Designing a minibinder against a heptose guanylyltransferase

Our target is bacterial D-glycero-alpha-D-manno-heptose 1-phosphate guanylyltransferase.

Target sequence: MPMQAVILAGGLGTRFRPITLETPKPMIPVMGKPYLEYQLQYLKGFNITDILLCVGYLGEKIQNCFADGRSMGMSITYSFEKSPLGTGGALKNAENYLEDCFYLIYGDSFLPVNYSSLETHFVGVDKTVLMVLYDNSEDTSVPNNVSLDKRGMVTKYEKDTRNSFLKYVDAGVLVLKKEILKLITSEQVVSLEEEFFPDLIERQECAGFVTSERFYDIGTPERLKRFEAYLKKKELSHQDTKTLSKIT

Starting binder: GLTAEELDEAARWLAQKAEAQRRDEDAQLDFLAVAAYAPDPAKYVESVRAVLQRFLDRGFSDARELLYNLEDLSKRPPFREVVDEFLAQ

Backbone model:
Amino acid sequence: MPMQAVILAGGLGTRFRPITLETPKPMIPVMGKPYLEYQLQYLKGFNITDILLCVGYLGEKIQNCFADGRSMGMSITYSFEKSPLGTGGALKNAENYLEDCFYLIYGDSFLPVNYSSLETHFVGVDKTVLMVLYDNSEDTSVPNNVSLDKRGMVTKYEKDTRNSFLKYVDAGVLVLKKEILKLITSEQVVSLEEEFFPDLIERQECAGFVTSERFYDIGTPERLKRFEAYLKKKELSHQDTKTLSKIT
Amino acid sequence: GLTAEELDEAARWLAQKAEAQRRDEDAQLDFLAVAAYAPDPAKYVESVRAVLQRFLDRGFSDARELLYNLEDLSKRPPFREVVDEFLAQ
């Protein structure tokens, strides 16, 4: 049975001028559809249909759009923050909805990774956390912030550093065992990148999985254009495949 | 059109989020964008100062968005001194 996916979906889309406070970031239109719809459809392609959305301010707009997910062939549950708890705190706040193992996905980032490969690899590494990593061989405009050792363990996590000797960037997808959330105290403000990941690394509980797929995000108009170009390229590839099938 | 009450609610939420996610540049920029439109800007002066200090300490990647936010903030008298202090460095 495919694992549950948990999406951190608490951002607002203030970077798009004129400023609108009426649209959660995962709801920003991409080629006429909410961004989150593309992420959900990608997961459905791997039979990942048990979805938990961690939402914050204006989370009801996401809920009004996707409801319980049954019209999309999915099951969507919502965990609401009452105040900002940080990314780790939001995940802990959702603890009662979590299955024993789950994917964790950043709500403003799209990674076209093979989720079946992630699951297989996670079973094999016998750790509580697997972090998907990219080497910025195609420039994502996000600085490298992660080190990996020869055994495939994450050894350093720094975000927004100007020191760029690190080799990998966090690609916005993880696999977690629920048990590791015991490290987070309920109702505390906790950041994944500032507090949780460093603690996991010290405990040697965070393995890395290097993907050949670059991620795309919707954080700026320029980055959104790159995501749109990716989607158009995939649509053209599917049309070419259908044309060849008709010939044969 | 947001009401003054809705703008204050958004500003309060985003100020708290920027503090909770201090290394997230997007969270910092989101707060600055809304703070410029807050109905009571004096309420947010120290939060704006804290965000600008984080940019001085850690740097930033989106200079264009930061500049837009600084222009909007400078139109509000309570923020003018904080913005001027940042630009002087």
């Amino acid at each position: 049975m495919p694992m549950q996916a948990v999406i951190l979906a608490g951002g607002l889309g203030t970077r798009f001028r004129p400023i609108t406070l009426e649209t959660p970031k995962p709801m920003i239109p991409v080629m006429g559809k909410p961004y989150l719809e593309y992420q959900l459809q990608y997961l459905k392609g791997f039979n990942i249909t048990d979805i938990l959305l961690c939402v914050g301010y204006l989370g009801e707009k996401i809920q009004n759009c996707f409801a319980d997910g049954r019209s999309m062939g999915m099951s969507i549950t919502y965990s609401f923050e009452k105040s900002p708890l940080g990314t780790g705190g939001a995940l802990k706040n959702a603890e009662n909805y979590l299955e024993d193992c789950f994917y964790l996905i950043y709500g403003d980032s799209f990674l076209p990774v093979n989720y079946s490969s992630l699951e297989t690899h996670f079973v094999g590494v016998d750790k509580t956390v697997l972090m998907v990593l990219y080497d910025n061989s195609e420039d994502t405009s996000v600085p490298n912030n992660v080190s990996l050792d020869k055994r495939g363990m994450v050894t350093k996590y720094e975000k927004d550093t100007r020191n760029s000797f690190l080799k990998y960037v966090d690609a916005g997808v993880l696999v977690l065992k629920k048990e590791i959330l015991k490290l987070i105290t309920s109702e505390q403000v906790v950041s994944l990148e500032e507090e949780f990941f460093p603690d996991l690394i010290e405990r040697q509980e965070c393995a890395g999985f290097v993907t050949s797929e670059r991620f795309y995000d919707i954080g700026t108009p320029e980055r959104l254009k790159r995501f749109e170009a990716y989607l158009k390229k995939k649509e053209l590839s599917h049309q070419d495949t259908k044309t060849l099938s008709k010939i044969t | 059109g947001l009401t003054a009450e809705e703008l204050d609610e958004a500003a309060r939420w985003l100020a708290q989020k920027a503090e909770a996610q201090r290394r997230d540049e997007d969270a910092q920029l989101d707060f600055l964008a809304v703070a410029a439109y807050a109905p009571d800007p004096a309420k947010y002066v120290e939060s704006v100062r804290a965000v600008l200090q984080r940019f001085l300490d850690r740097g930033f990647s989106d200079a264009r968005e930061l500049l837009y936010n600084l222009e909007d903030l400078s139109k509000r008298p309570p923020f003018r001194e904080v913005v001027d202090e940042f630009l002087a460095q």

Every structure and effect on binding here is a computed estimate, presumably reasonable, rather than a measurement.

1. We begin with L7->A + A20->Q + R23->K. The original residues rest against the target's L21, V189 and E194, respectively, and R23 also hydrogen-bonds to E194 through its backbone. Modeling suggests that the binder loses much of its affinity. It cannot be placed reliably, and we cannot separate the three changes. The starting design remains the current lead.

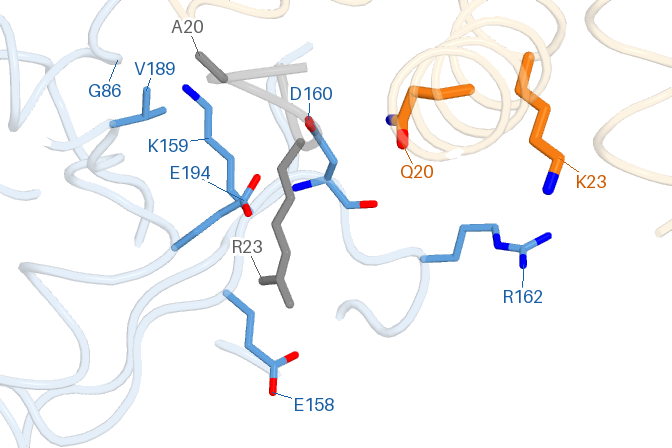
A20->Q + R23->K overlaid on the earlier pose near target V189 and E194, with old side chains gray, new ones orange and target residues blue. Only one of the repeated predictions is pictured each time, with dashes for its possible hydrogen bonds; the text counts only contacts that most of the models share.

2. Next comes L14->K + R23->K + A33->P. Binder L14 touches target L12, R23 holds target E194, and A33 grazes target T14 and I19. The predicted outcome is a large loss of affinity, with no dependable pose. A charge at a hydrophobic contact or a proline within a helix could hurt, as could R23->K, but none is tested alone.

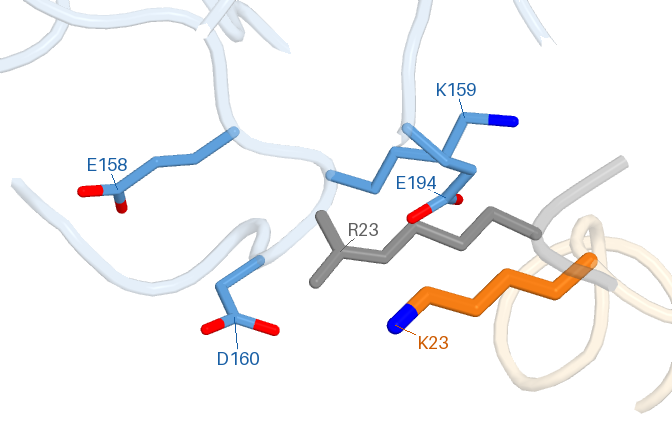
R23->K near target K159 and E194.

3. Q21->L alters a binder loop residue lying against target G86. This change likely disfavors complex formation strongly. No convincing arrangement emerges, so we can only infer that the site prefers a polar group to a hydrocarbon.

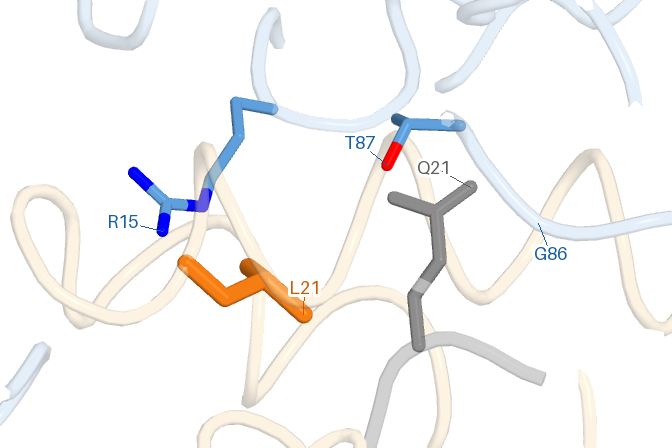
Q21->L overlaid on the earlier pose, beside target G86 and T87.

4. E9->K reverses a charge in the binder's first helix, where glutamate leans on target Y57. Modeling suggests that affinity is retained. Lysine touches the same ring, so the sign of the charge seems to matter little. We keep the current lead.

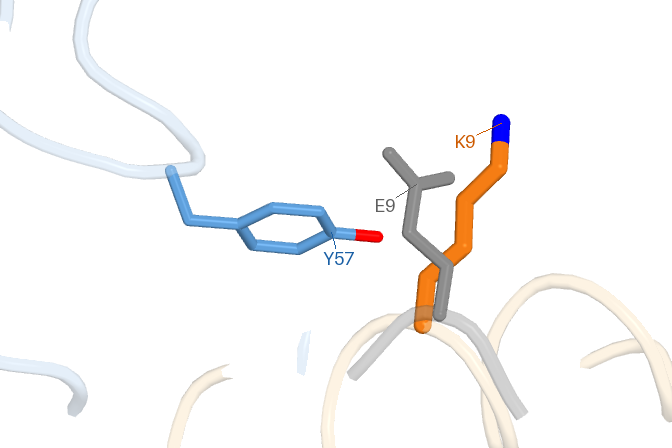
E9->K beside target Y57.

5. D26->E lengthens a side chain in the second helix. The aspartate forms a salt bridge with target R15 and sits near the like-charged target D108. The prediction is a steep loss of affinity. Without a reliable pose, we can only guess that the extra methylene crowds the site or brings the two acids closer.

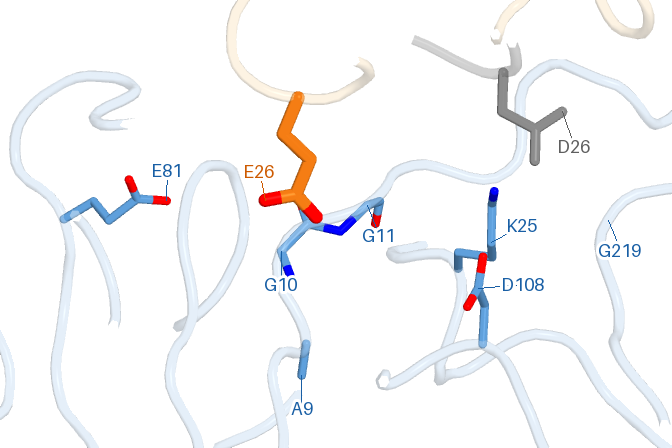
D26->E overlaid on the earlier pose, near target K25 and D108.

6. D26->S removes the charge from that same spot by target R15 and D108. This likely leaves complex formation about where it was. Serine hydrogen-bonds to R15, and binder R64 gains a salt bridge with target E222. Losing an attraction may be offset by losing a repulsion, provided the side chain stays short. The current lead keeps aspartate.

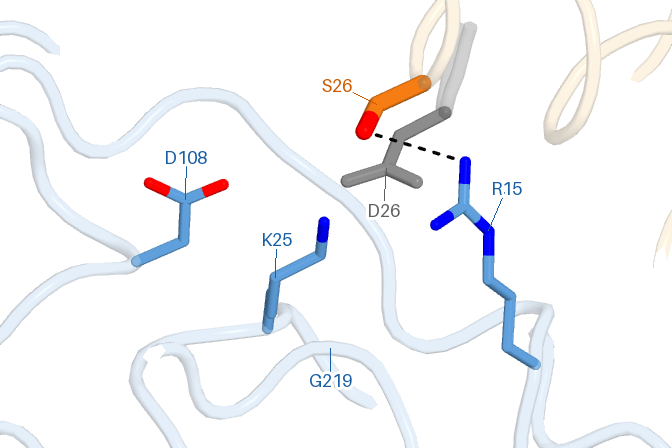
D26->S near target R15, K25 and D108.

7. Now consider R22->K, in the binder's loop, where the arginine's backbone hydrogen-bonds to target E194. In the model, the binder keeps about the same affinity. Lysine makes no lasting contact, so that bond appears dispensable here, at least while the positive charge remains. We do not carry the change forward.

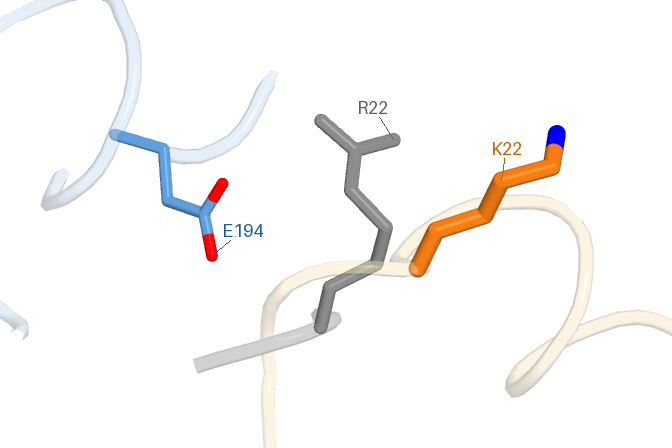
R22->K beside target E194.

8. Q21->E swaps an amide for an acid where the binder meets target G86. The predicted outcome is a gain of affinity. Glutamate nestles against target G86, T87 and S191, hydrogen-bonding to the T87 backbone and to both hydroxyls, while binder R22 settles against target E194. A carboxylate is a strong acceptor, which probably suits this cluster of donors. This variant becomes the current lead.

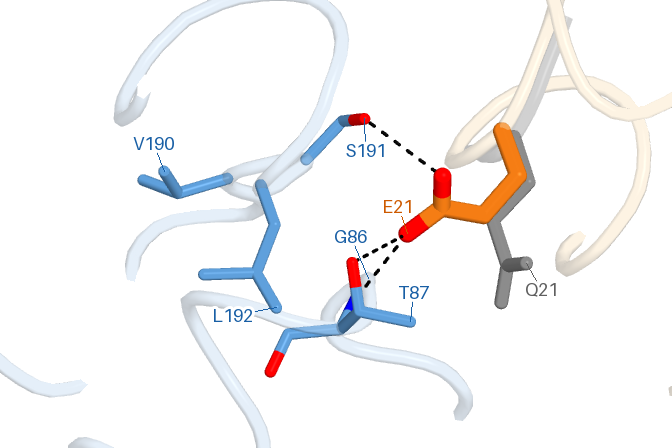
Q21->E among target G86, T87 and S191.

9. E21->I replaces that glutamate, with its bonds to target T87 and S191, by a branched hydrocarbon. The change likely works heavily against complex formation. The binder finds no trustworthy placement, as with leucine, presumably because neither side chain can accept a hydrogen bond.

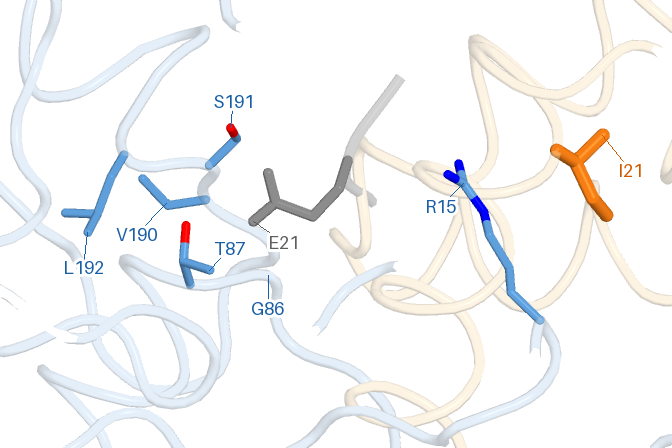
E21->I overlaid on the earlier pose, near target T87 and S191.

10. E21->S puts a small polar residue where glutamate engages target G86, T87 and S191. Modeling suggests that the binder loses affinity. Serine only brushes target G86 and E194, and binder R22 no longer rests on E194. New contacts from binder A20 to target V189 and binder R58 to target R162 do not compensate. Serine is probably too short to reach the donors.

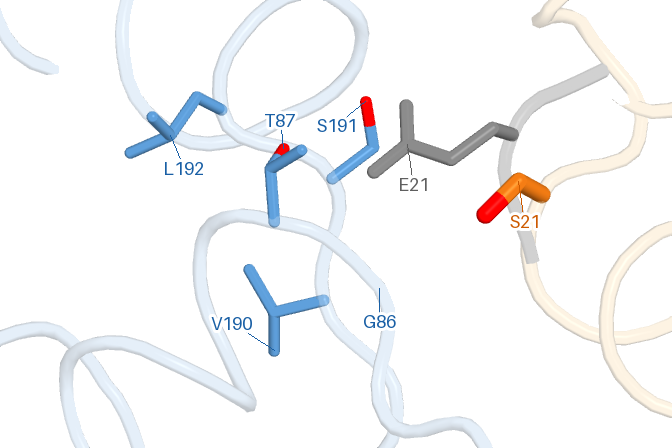
E21->S near target G86, T87 and S191.

11. With R22->I, we replace an arginine that, in the current lead, lies against target E194 and forms a salt bridge with it. The prediction is a loss of affinity. Isoleucine still touches E194 but cannot pair with its charge, although binder R23 picks up a bridge. Given that lysine is tolerated, this position seems to prefer a flexible, positive side chain.

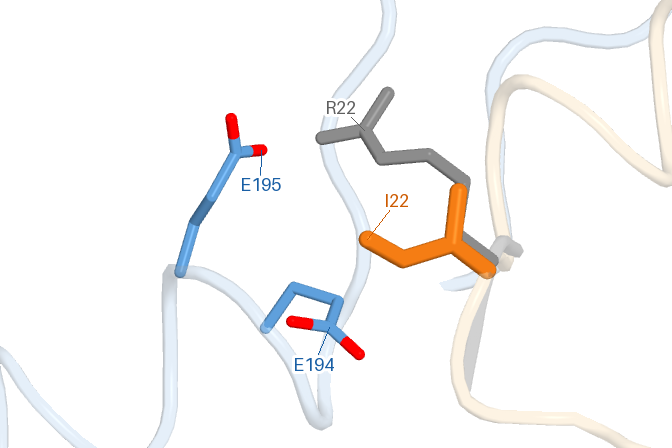
R22->I beside target E194 and E195.

12. R64->P puts proline in the binder's fourth helix, at a residue with no persistent target contact. It likely leaves complex formation unaffected. Proline makes no lasting contact either, and the helix apparently accommodates it, perhaps because it lies near the helix's start. The current lead stands.

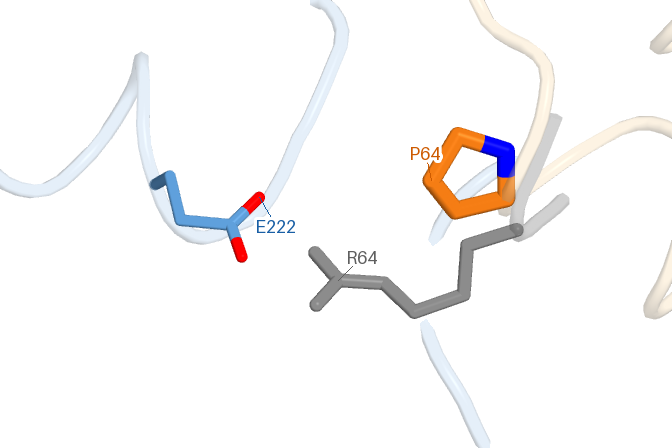
R64->P with target E222.

13. E21->A trims the glutamate bonded to target T87 and S191 down to a methyl group. Modeling suggests a large drop in affinity. Alanine has no stable contact, binder R22 stops resting on target E194, and the whole pose shifts. The glutamate therefore seems to help position the binder.

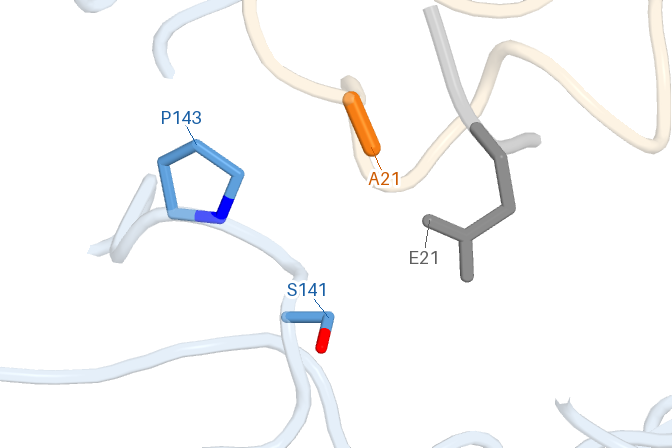
E21->A with the old binder overlaid on the new pose, near target S141 and P143.

14. Back in the first helix, L14->F enlarges a residue that touches target L12. The predicted outcome is higher affinity. Phenylalanine reaches both L12 and target Y57, binder D30 gains a hydrogen bond to the L12 backbone, and binder A33 meets target T14. The ring probably fills this hydrophobic patch more completely. The current lead now carries E21 and F14.

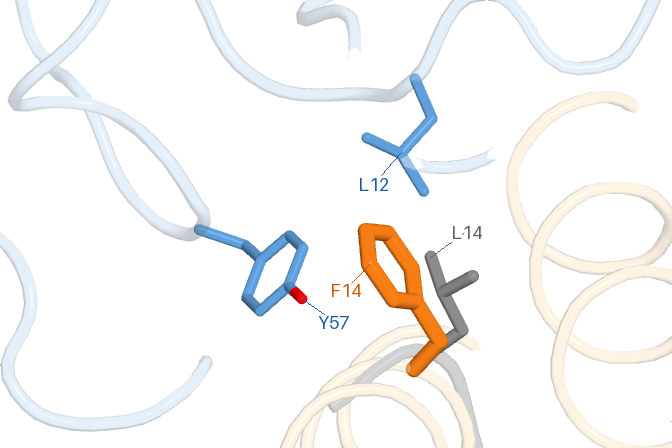
L14->F beside target L12 and Y57.

15. L2->H alters a residue near the binder's N-terminus that lies against target L21 and E22. It likely makes little difference to complex formation. Histidine keeps both contacts and hydrogen-bonds to the backbone of target T20. Elsewhere, the binder gains contacts with target T161 and P143 but loses some with L12 and R15, so the effects may cancel. We keep leucine.

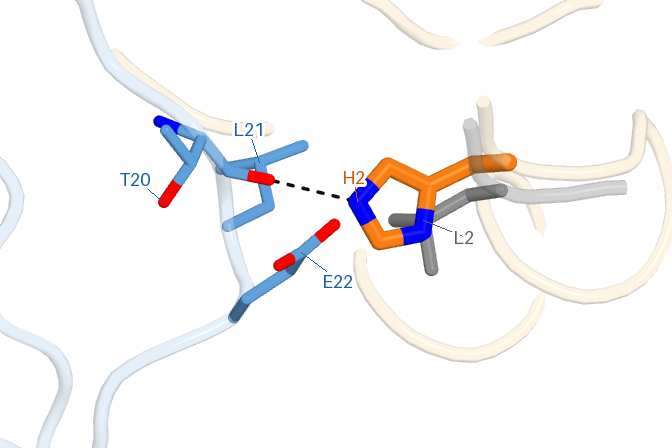
L2->H near target T20, L21 and E22.

16. Now take L7->A + R22->K + E65->D. Binder L7 skims target L21, R22 holds target E194 by a backbone bond and a salt bridge, and E65 touches target R15 while bridging to target R17. Modeling suggests that affinity holds steady. Alanine loses contact, lysine keeps only the backbone bond, and aspartate moves its bridge to R15. Conserved charges and the loss of a merely marginal leucine contact may explain this. The current lead is unchanged.

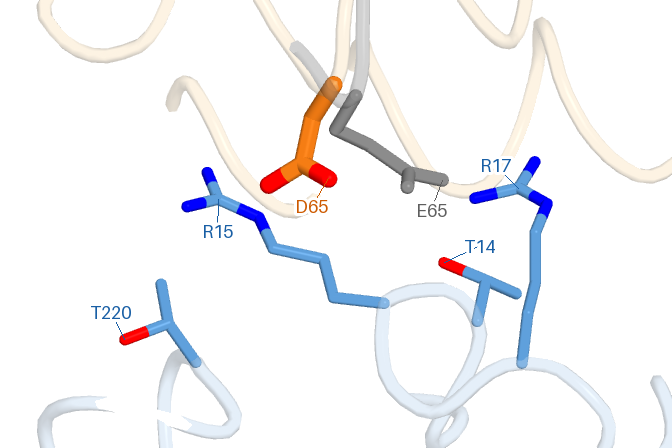
E65->D near target R15 and R17.

17. In Y37->N + G59->N + D62->S, the binder's tyrosine starts against target L21, its loop glycine has no regular partner, and its aspartate forms a salt bridge with target R15. The prediction is a gain of affinity. Binder N37 still touches L21, N59 reaches target R162, and S62 only grazes R15. Binder R23 and L29 gain contacts with target K159 and R15, respectively, while E9 leaves target Y57. The new contacts may outweigh the lost ones, but we cannot credit any single change. All three are carried forward.

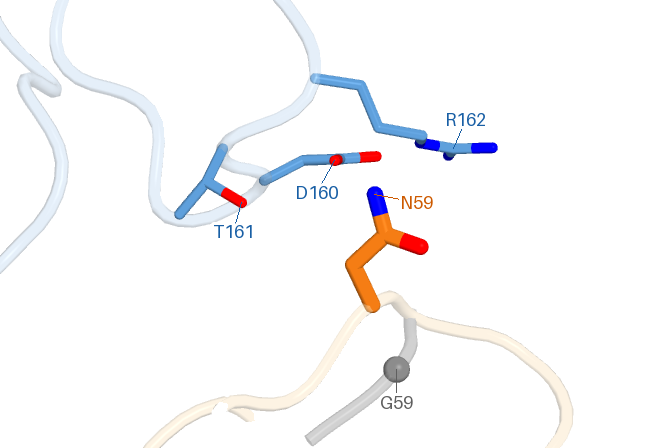
G59->N near target D160, T161 and R162.

The best design overall thus combines L14->F + Q21->E + Y37->N + G59->N + D62->S. It is predicted to bind far better than the start, and its interface is modeled with confidence.

Final binder: GLTAEELDEAARWFAQKAEAERRDEDAQLDFLAVAANAPDPAKYVESVRAVLQRFLDRNFSSARELLYNLEDLSKRPPFREVVDEFLAQ

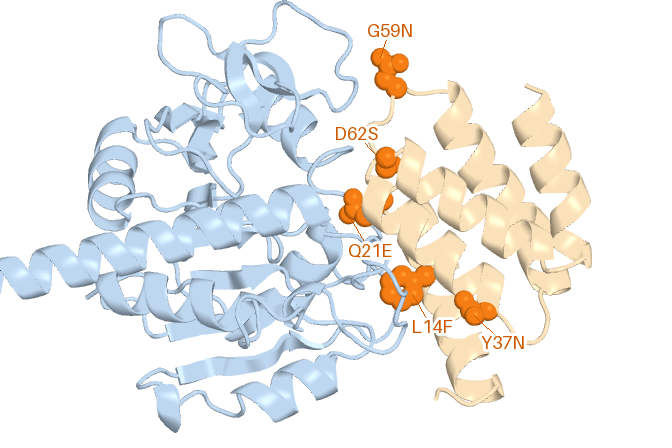
The final complex, with the target pale blue, the binder pale orange and side chains that differ from the start as orange spheres.

So what does this target want? The predictions most clearly favor glutamate at binder position 21, accepting hydrogen bonds from target T87 and S191, and phenylalanine at 14, spanning target L12 and Y57. They also prefer a positive residue at 22, near target E194, and a short polar or acidic one at 26, beside target R15. Asparagines at 37 and 59 with serine at 62 are supported only as a set.

Binder W13, lying across target G56, Y57 and E81 to P84, and binder D30, bonded to target L12 and T14, also appear to carry the interface, though neither is varied. Binder positions 2, 9 and 64 tolerate the substitutions tried. The predictions argue against hydrophobic or small residues at 21, isoleucine at 22, and the longer acid at 26.